# A nanobody against a DGC domain protein

The target, a DGC domain protein from Methanomicrobiales: MPIVLITCSGLSNVGRLTEQVGRQILTRRPGRVEWVRAQAGPKAIADAVAEASCVFVLDGCKDCCGSKKADEAGVKPSIRLMATKLGIVKDSRAEVRYDEIEAIQNATDLL

The starting nanobody: EVQLVESGGGLVQAGGSLRLSCVASGIDISNNVMAWYRQPPGNERDWVATITRRGTRYADSVKGRFTVSRDNAKNTLYLQMNSLEPEDTATYYCWDNLKDIWGQGTLVTVSS

The two are predicted to dock like this:
């Protein structure tokens, strides 16, 4: 039974961070995790979670775009993380840094 | 009922050390993502440190001075604070990600 990871699709540094972490988790754990972006919409999310053993939402900030799309799909996440609650600063002018990727990877070590 | 209770705060002189405790009840914190925050007087809560199963991370302002750790047998999170500065004066809170709950806080005052 797969773990489904839902990531934020925002354009800020913290949104791009969630997508980069999602991509890296899939690269290191093929077949274990199914990754769905929030921008794929509630139908794609509902389809992905239909047989999921665990639903994990990774949001960038308090805008909670991943969590909102899960709610629209009628999905209750098993675990939620928010990058800014782990000390990552939202800054639309900043690039995603490797230490920030590593911090979120450590917090998402279900895999 | 799930609770987090901080303790160990107090008055300490600059350069001193203090260890804060956060005792959890009603939840097993052994593998949880948890954090320490602080709220300086008249300011918003600021992130201080995070602990996960795989490691720890610190705000730049406390790196090298503060250490977060966890004693799973006591279901307790710690914050060891060394080389304290007046700017570290704040109410310190622990936070658990899984339940999204906060303790009531413990006041640390660092005097010159």
């Amino acid at each position: 039974m797969p773990i489904v990871l839902i990531t934020c699709s925002g354009l800020s540094n913290v949104g791009r961070l969630t997508e980069q972490v999602g991509r890296q988790i899939l690269t290191r754990r093929p077949g274990r995790v199914e990754w769905v972006r929030a921008q794929a919409g509630p139908k794609a999310i509902a389809d992905a979670v239909a047989e999921a053993s665990c639903v994990f939402v990774l949001d960038g900030c308090k805008d909670c775009c991943g969590s909102k799309k899960a709610d629209e799909a009628g999905v209750k996440p098993s675990i939620r993380l928010m990058a800014t609650k782990l000390g990552i600063v939202k800054d639309s002018r900043a690039e995603v840094r490797y230490d920030e990727i590593e911090a979120i990877q450590n917090a998402t070590d279900l895999l | 009922e799930v609770q987090l209770v901080e303790s160990g705060g107090g008055l300490v002189q600059a350069g001193g050390s203090l260890r804060l405790s956060c005792v959890a009840s009603g939840i097993d914190i052994s593998n949880n993502v948890m954090a320490w925050y602080r709220q300086p007087p008249g300011n918003e809560r600021d992130w201080v440190a995070t602990i996960t199963r795989r490691g720890t991370r610190y705000a730049d302002s406390v790196k090298g001075r503060f250490t977060v750790s966890r004693d799973n047998a006591k279901n307790t999170l710690y914050l060891q604070m060394n080389s304290l500065e007046p700017e570290d004066t704040a109410t310190y809170y622990c936070w658990d990600n899984l339940k999204d709950i906060w303790g009531q806080g413990t006041l640390v005052t660092v005097s010159s």

The site spans the target's helical residues K85, L86, A103 and N106 to T108, strand residues I79 and L81, and nearby loop residues such as D109. Numbering is sequential along each chain, with no antibody scheme. All structures and binding effects here are computed, not measured. Each design is compared with the parent sequence, the best so far.

## CDR3 and the target's R80 and K85

Binder D100 forms a salt bridge with target K85. My read on D100→S is a large predicted loss in affinity. No reliable pose emerges, plausibly because serine cannot pair charges with lysine.

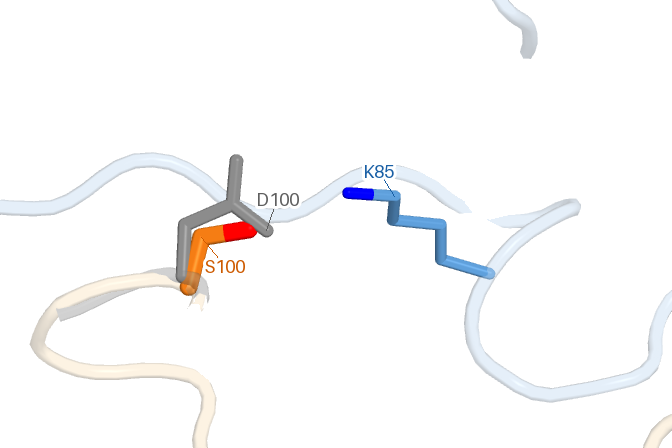
D100→S overlaid on the parent pose near target K85, with the old side chain gray, the new one orange and target residues blue. Throughout, dashed lines are the polar contacts of just the one model drawn; the text follows the consensus of the predictions, so the two can differ.

Next come R54→I, N97→R and K99→P together. Binder R54 lies against target N106 and D109, N97 hydrogen-bonds to target R80's backbone, and K99 has no lasting contact. The model estimates greatly diminished binding. The pose is uncertain, and no single mutation can be blamed.

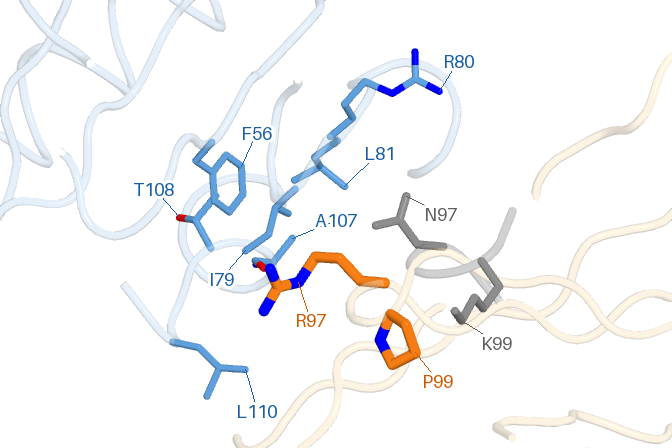
N97→R and K99→P near target I79, R80 and L81.

Consider D100→R, again replacing the partner of target K85. It is predicted to hurt binding badly, leaving no dependable pose. A positive charge near target K85 and R80 is likely repelled.

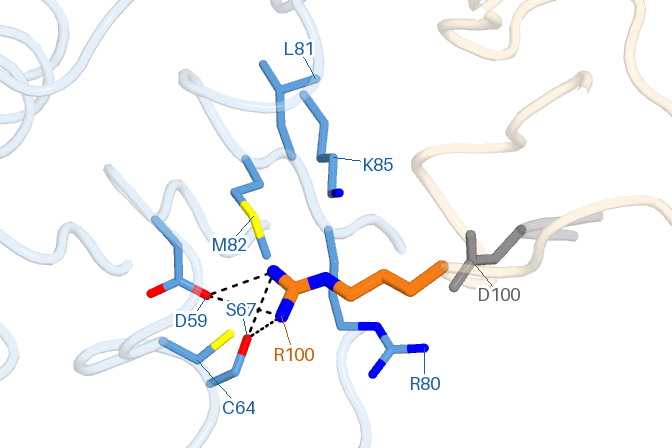
D100→R near target R80 and K85.

D100→E lengthens that same partner of K85. This variant's predicted affinity rises above the parent's. The salt bridge moves to target R80, and binder V33 picks up target L86. Keeping the acid while extending its reach seems to suit this basic patch. D100→E is carried forward.

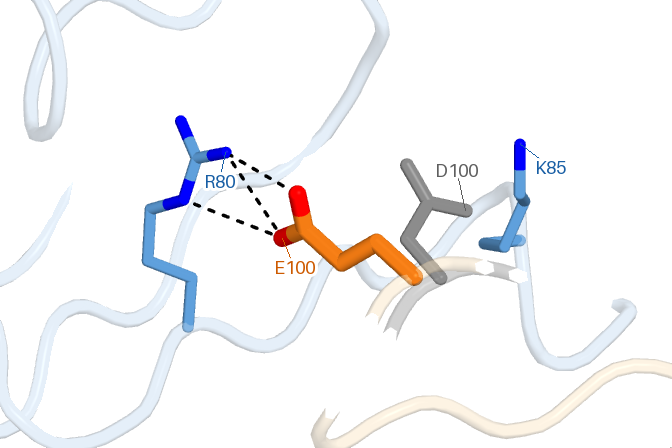
D100→E with target R80 and K85.

Binder N97 still hydrogen-bonds to target R80's backbone. Following N97→Y, the nanobody is expected to bind far more weakly. It finds no convincing pose; perhaps a rigid ring fits poorly beside the strand.

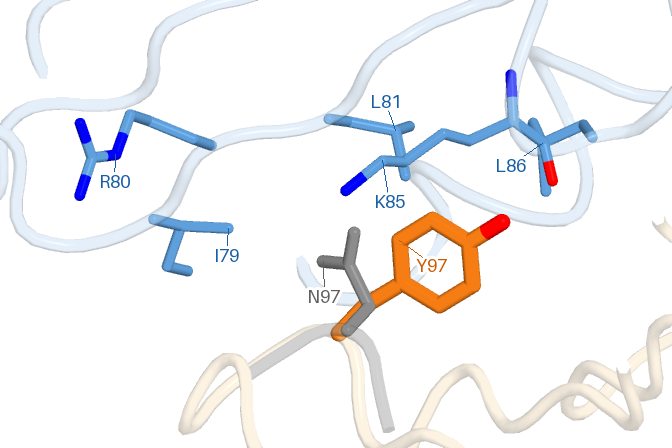
N97→Y near target I79, R80 and L81.

## The CDR loops across the helices and strands

R54→T, R57→F and W95→E arrive together. Binder R54 contacts target N106, D109 and L111, R57 hydrogen-bonds to target L86's backbone, and W95 rests on target K85. My read is a steep fall in predicted affinity. The pose is unresolved, and losing either arginine or the aromatic surface could be responsible.

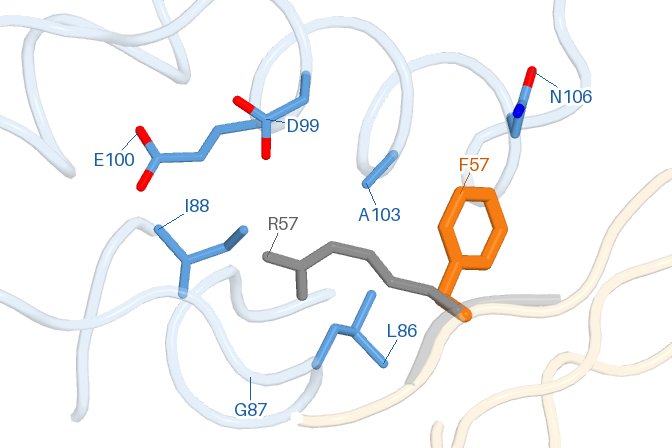
R57→F overlaid on the parent pose near target L86 and A103.

Now N97→R comes alone, replacing the hydrogen-bond partner of target R80's backbone. The model estimates that it boosts binding. R97 lies along target F56, I79 and L81 and hydrogen-bonds to the backbone of A107 and T108. Arginine probably fits because its long stem covers nonpolar surface while its tip reaches backbone oxygens.

Elsewhere, binder E100 gains a hydrogen bond to target R80's backbone, while V33 leaves target L86 and T52 leaves target A107. Binder R54 loses its salt bridge to target D109 and approaches the like-charged target R29. N97→R joins the parent sequence.

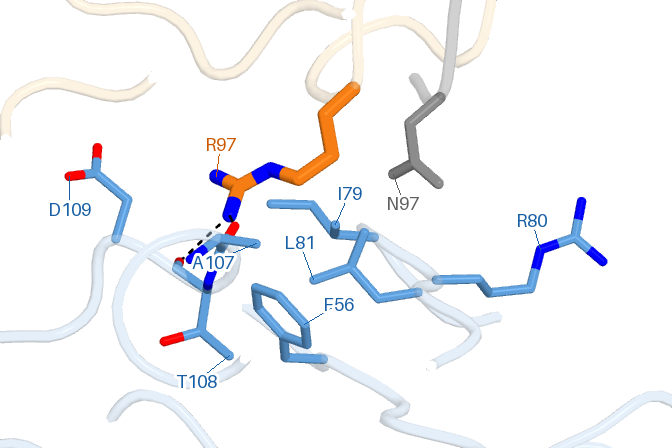
N97→R with target F56, I79, L81, A107 and T108.

Take T50→H, R53→Y and R57→T. Binder T50 grazes target L86, R53 pairs with target D109, and R57 contacts target A103 and L86's backbone. The combination is predicted to hurt binding severely. No trustworthy pose results; lost arginine contacts or crowding at position 50 might explain it.

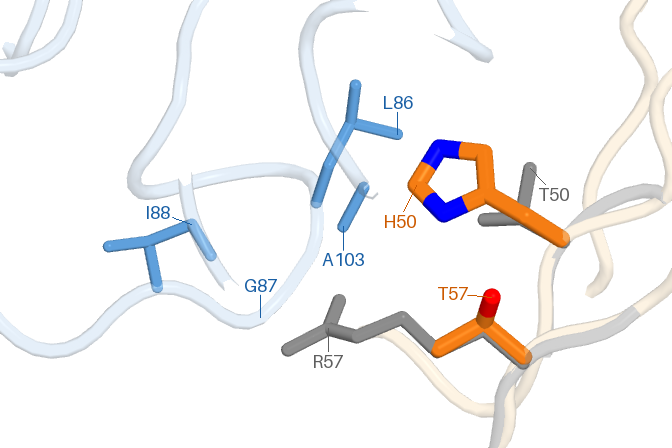
R57→T and T50→H overlaid on the parent pose near target L86 and A103.

N32→E, T50→N and K99→P alter binder residues with no lasting contact, apart from T50's light touch on target L86. This variant's modelled affinity exceeds the parent's. The new side chains touch no more than the old ones. Binder W95 and L98 gain packing on target L81 and I79 respectively, while R97 leaves target F56 and E100 loses its backbone bond. Proline may stiffen CDR3, but the credit cannot be divided. All three mutations are kept.

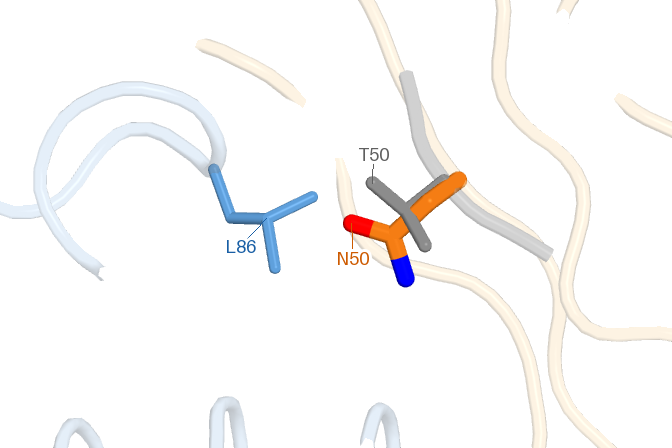
T50→N beside target L86.

The next design combines N31→A, N50→A and R54→Y. Binder N31 and N50 brush target D109 and L86 respectively, while R54 contacts target N106 and L111's backbone, near target R29. Following these mutations, binding is expected to be much weaker, with no settled pose. R54 has the most contact to lose, though its role is not isolated.

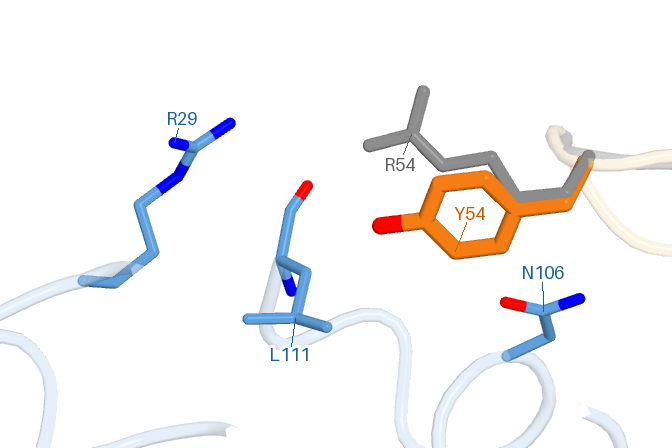
R54→Y overlaid on the parent pose near target R29, N106 and L111.

## CDR3 and the surface around target A107 and D109

E100→D shortens a binder residue that now has no persistent target contact. My read is no real difference in predicted affinity. D100 also makes no lasting contact, and binder W95 slips off target L81. Length seems to matter little in this background, and the parent keeps E100.

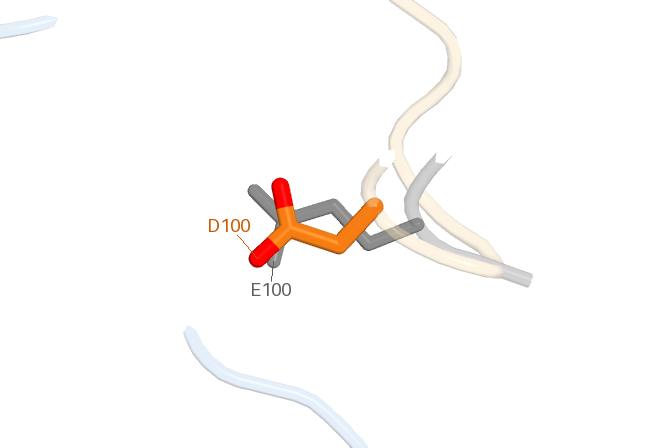
E100→D, with no target residue close enough to draw.

R97→N removes the binder arginine spanning target I79, L81 and the backbone of A107 and T108. The model estimates sharply diminished binding and gives no firm pose. Asparagine served in earlier parents, so the present sequence may have come to rely on arginine's reach.

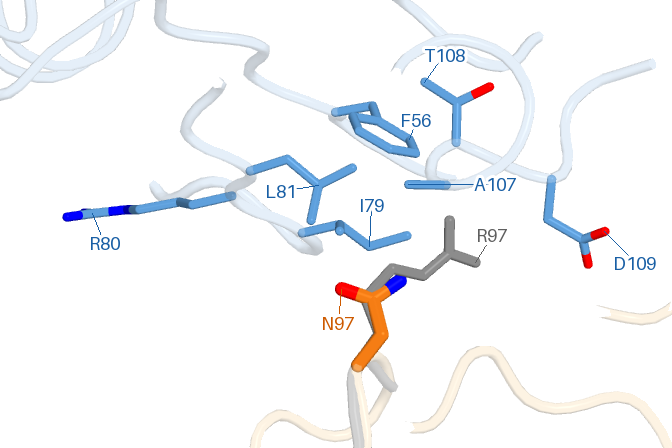
R97→N overlaid on the parent pose near target I79, L81, A107 and T108.

Now consider V33→L, where the binder's valine sits against target A107. It is predicted to hurt binding. Leucine keeps that contact, and binder Y37 and R53 add packing on target K85 and D109 respectively. However, binder T52 loses target N106 and W95 loses target L81. The extra bulk may shift the fit.

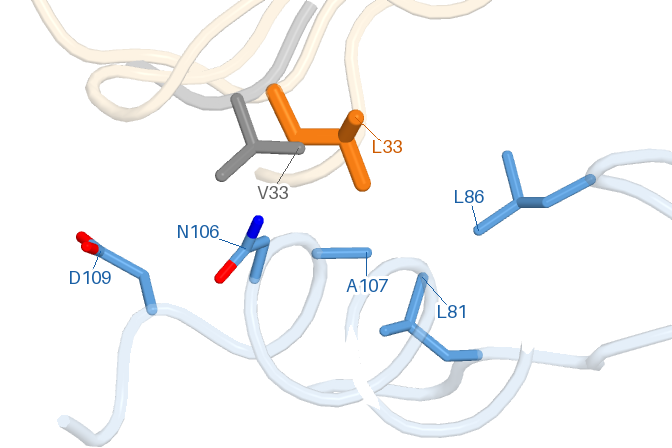
V33→L near target L81, L86 and A107.

N50→R, R54→K and R57→K change the binder's light touch on target L86 and the arginines contacting target N106, L111, L86 and A103. This variant's computed affinity sinks far below the parent's, with no credible pose. Lysine keeps the charge but lacks arginine's broad hydrogen-bonding tip; alternatively, R50 may simply be too large.

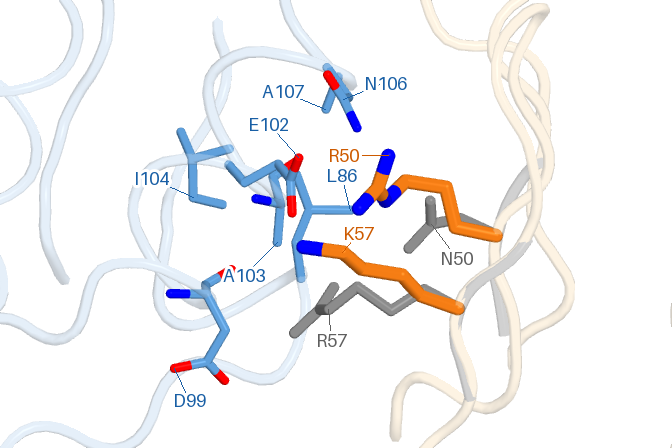
R57→K and N50→R overlaid on the parent pose near target L86 and A103.

Binder R53 forms a salt bridge with target D109. Following R53→I, the nanobody is expected to bind more weakly. Isoleucine only skims D109, and binder W95 loses target L81. The missing charge pair is the likeliest cause.

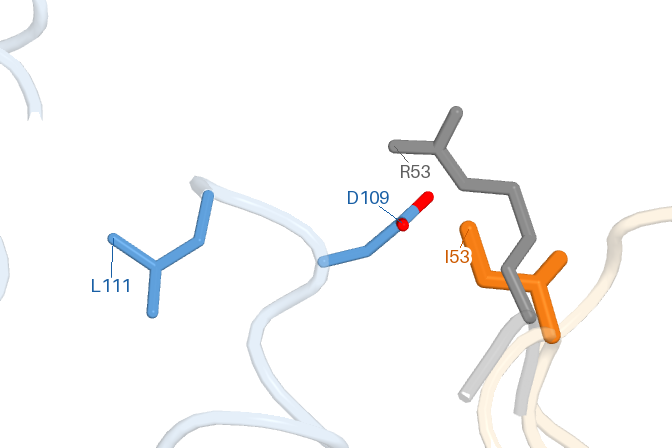
R53→I with target D109 and L111.

R97→A strips back the binder side chain that reaches target I79, L81, A107 and T108. My read is a large predicted loss in affinity. No reliable pose remains, presumably because a methyl group can neither cover that surface nor donate hydrogen bonds.

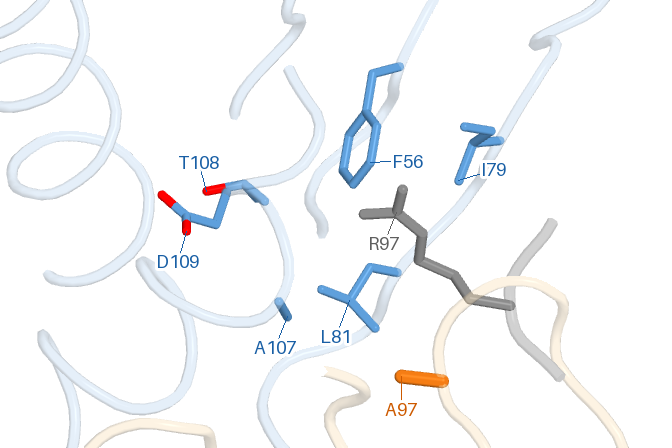
R97→A near target I79, L81, A107 and T108.

I29→V, R97→N and P99→H replace that same arginine and two binder residues without lasting contacts. The model estimates diminished binding. N97 touches target L81 and hydrogen-bonds to R80's backbone, while V29 and H99 make no steady contact. Binder V33 and N50 settle against target L86, T52 moves from target N106 to A107, and W95 leaves target L81. The drop is milder than with R97→N alone, so the other mutations may help accommodate asparagine.

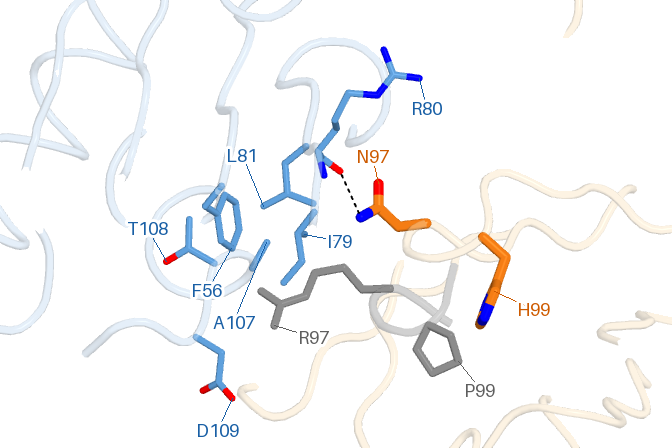
R97→N and P99→H near target I79, R80 and L81.

## What the target wants

The best design carries N32→E, T50→N, N97→R, K99→P and D100→E. It has a confidently modelled interface and is predicted to bind far better than the start.

Its sequence: EVQLVESGGGLVQAGGSLRLSCVASGIDISNEVMAWYRQPPGNERDWVANITRRGTRYADSVKGRFTVSRDNAKNTLYLQMNSLEPEDTATYYCWDRLPEIWGQGTLVTVSS

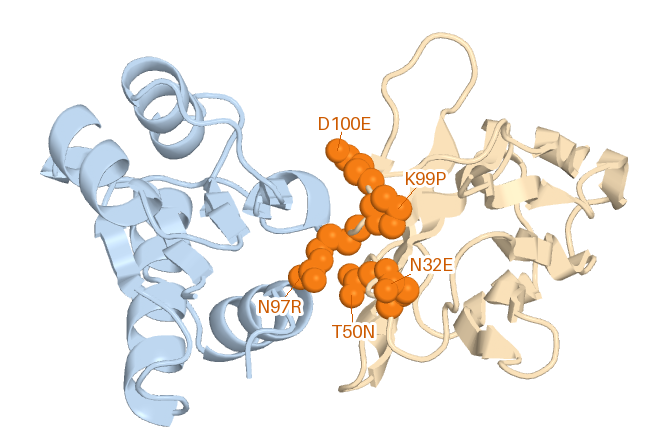
The final complex, target pale blue and binder pale orange, with side chains that differ from the start as orange spheres.

The predictions favor arginine at binder position 97, covering target I79 and L81 and reaching the backbone of A107 and T108. They also favor R53 opposite target D109 and a compact valine at 33 against target A107. Binder position 100 prefers an acid, although its salt bridge is absent from the final model.

Binder R54 and R57 hydrogen-bond to the target backbone at L111 and L86 and seem worth keeping, though they were changed only in groups. The same caveat applies to W95, on target L81. Binder Y37, W47, T52 and L98 complete the interface but were never varied.

The predictions argue against serine or arginine at 100, tyrosine, alanine or a return to asparagine at 97, leucine at 33 and isoleucine at 53.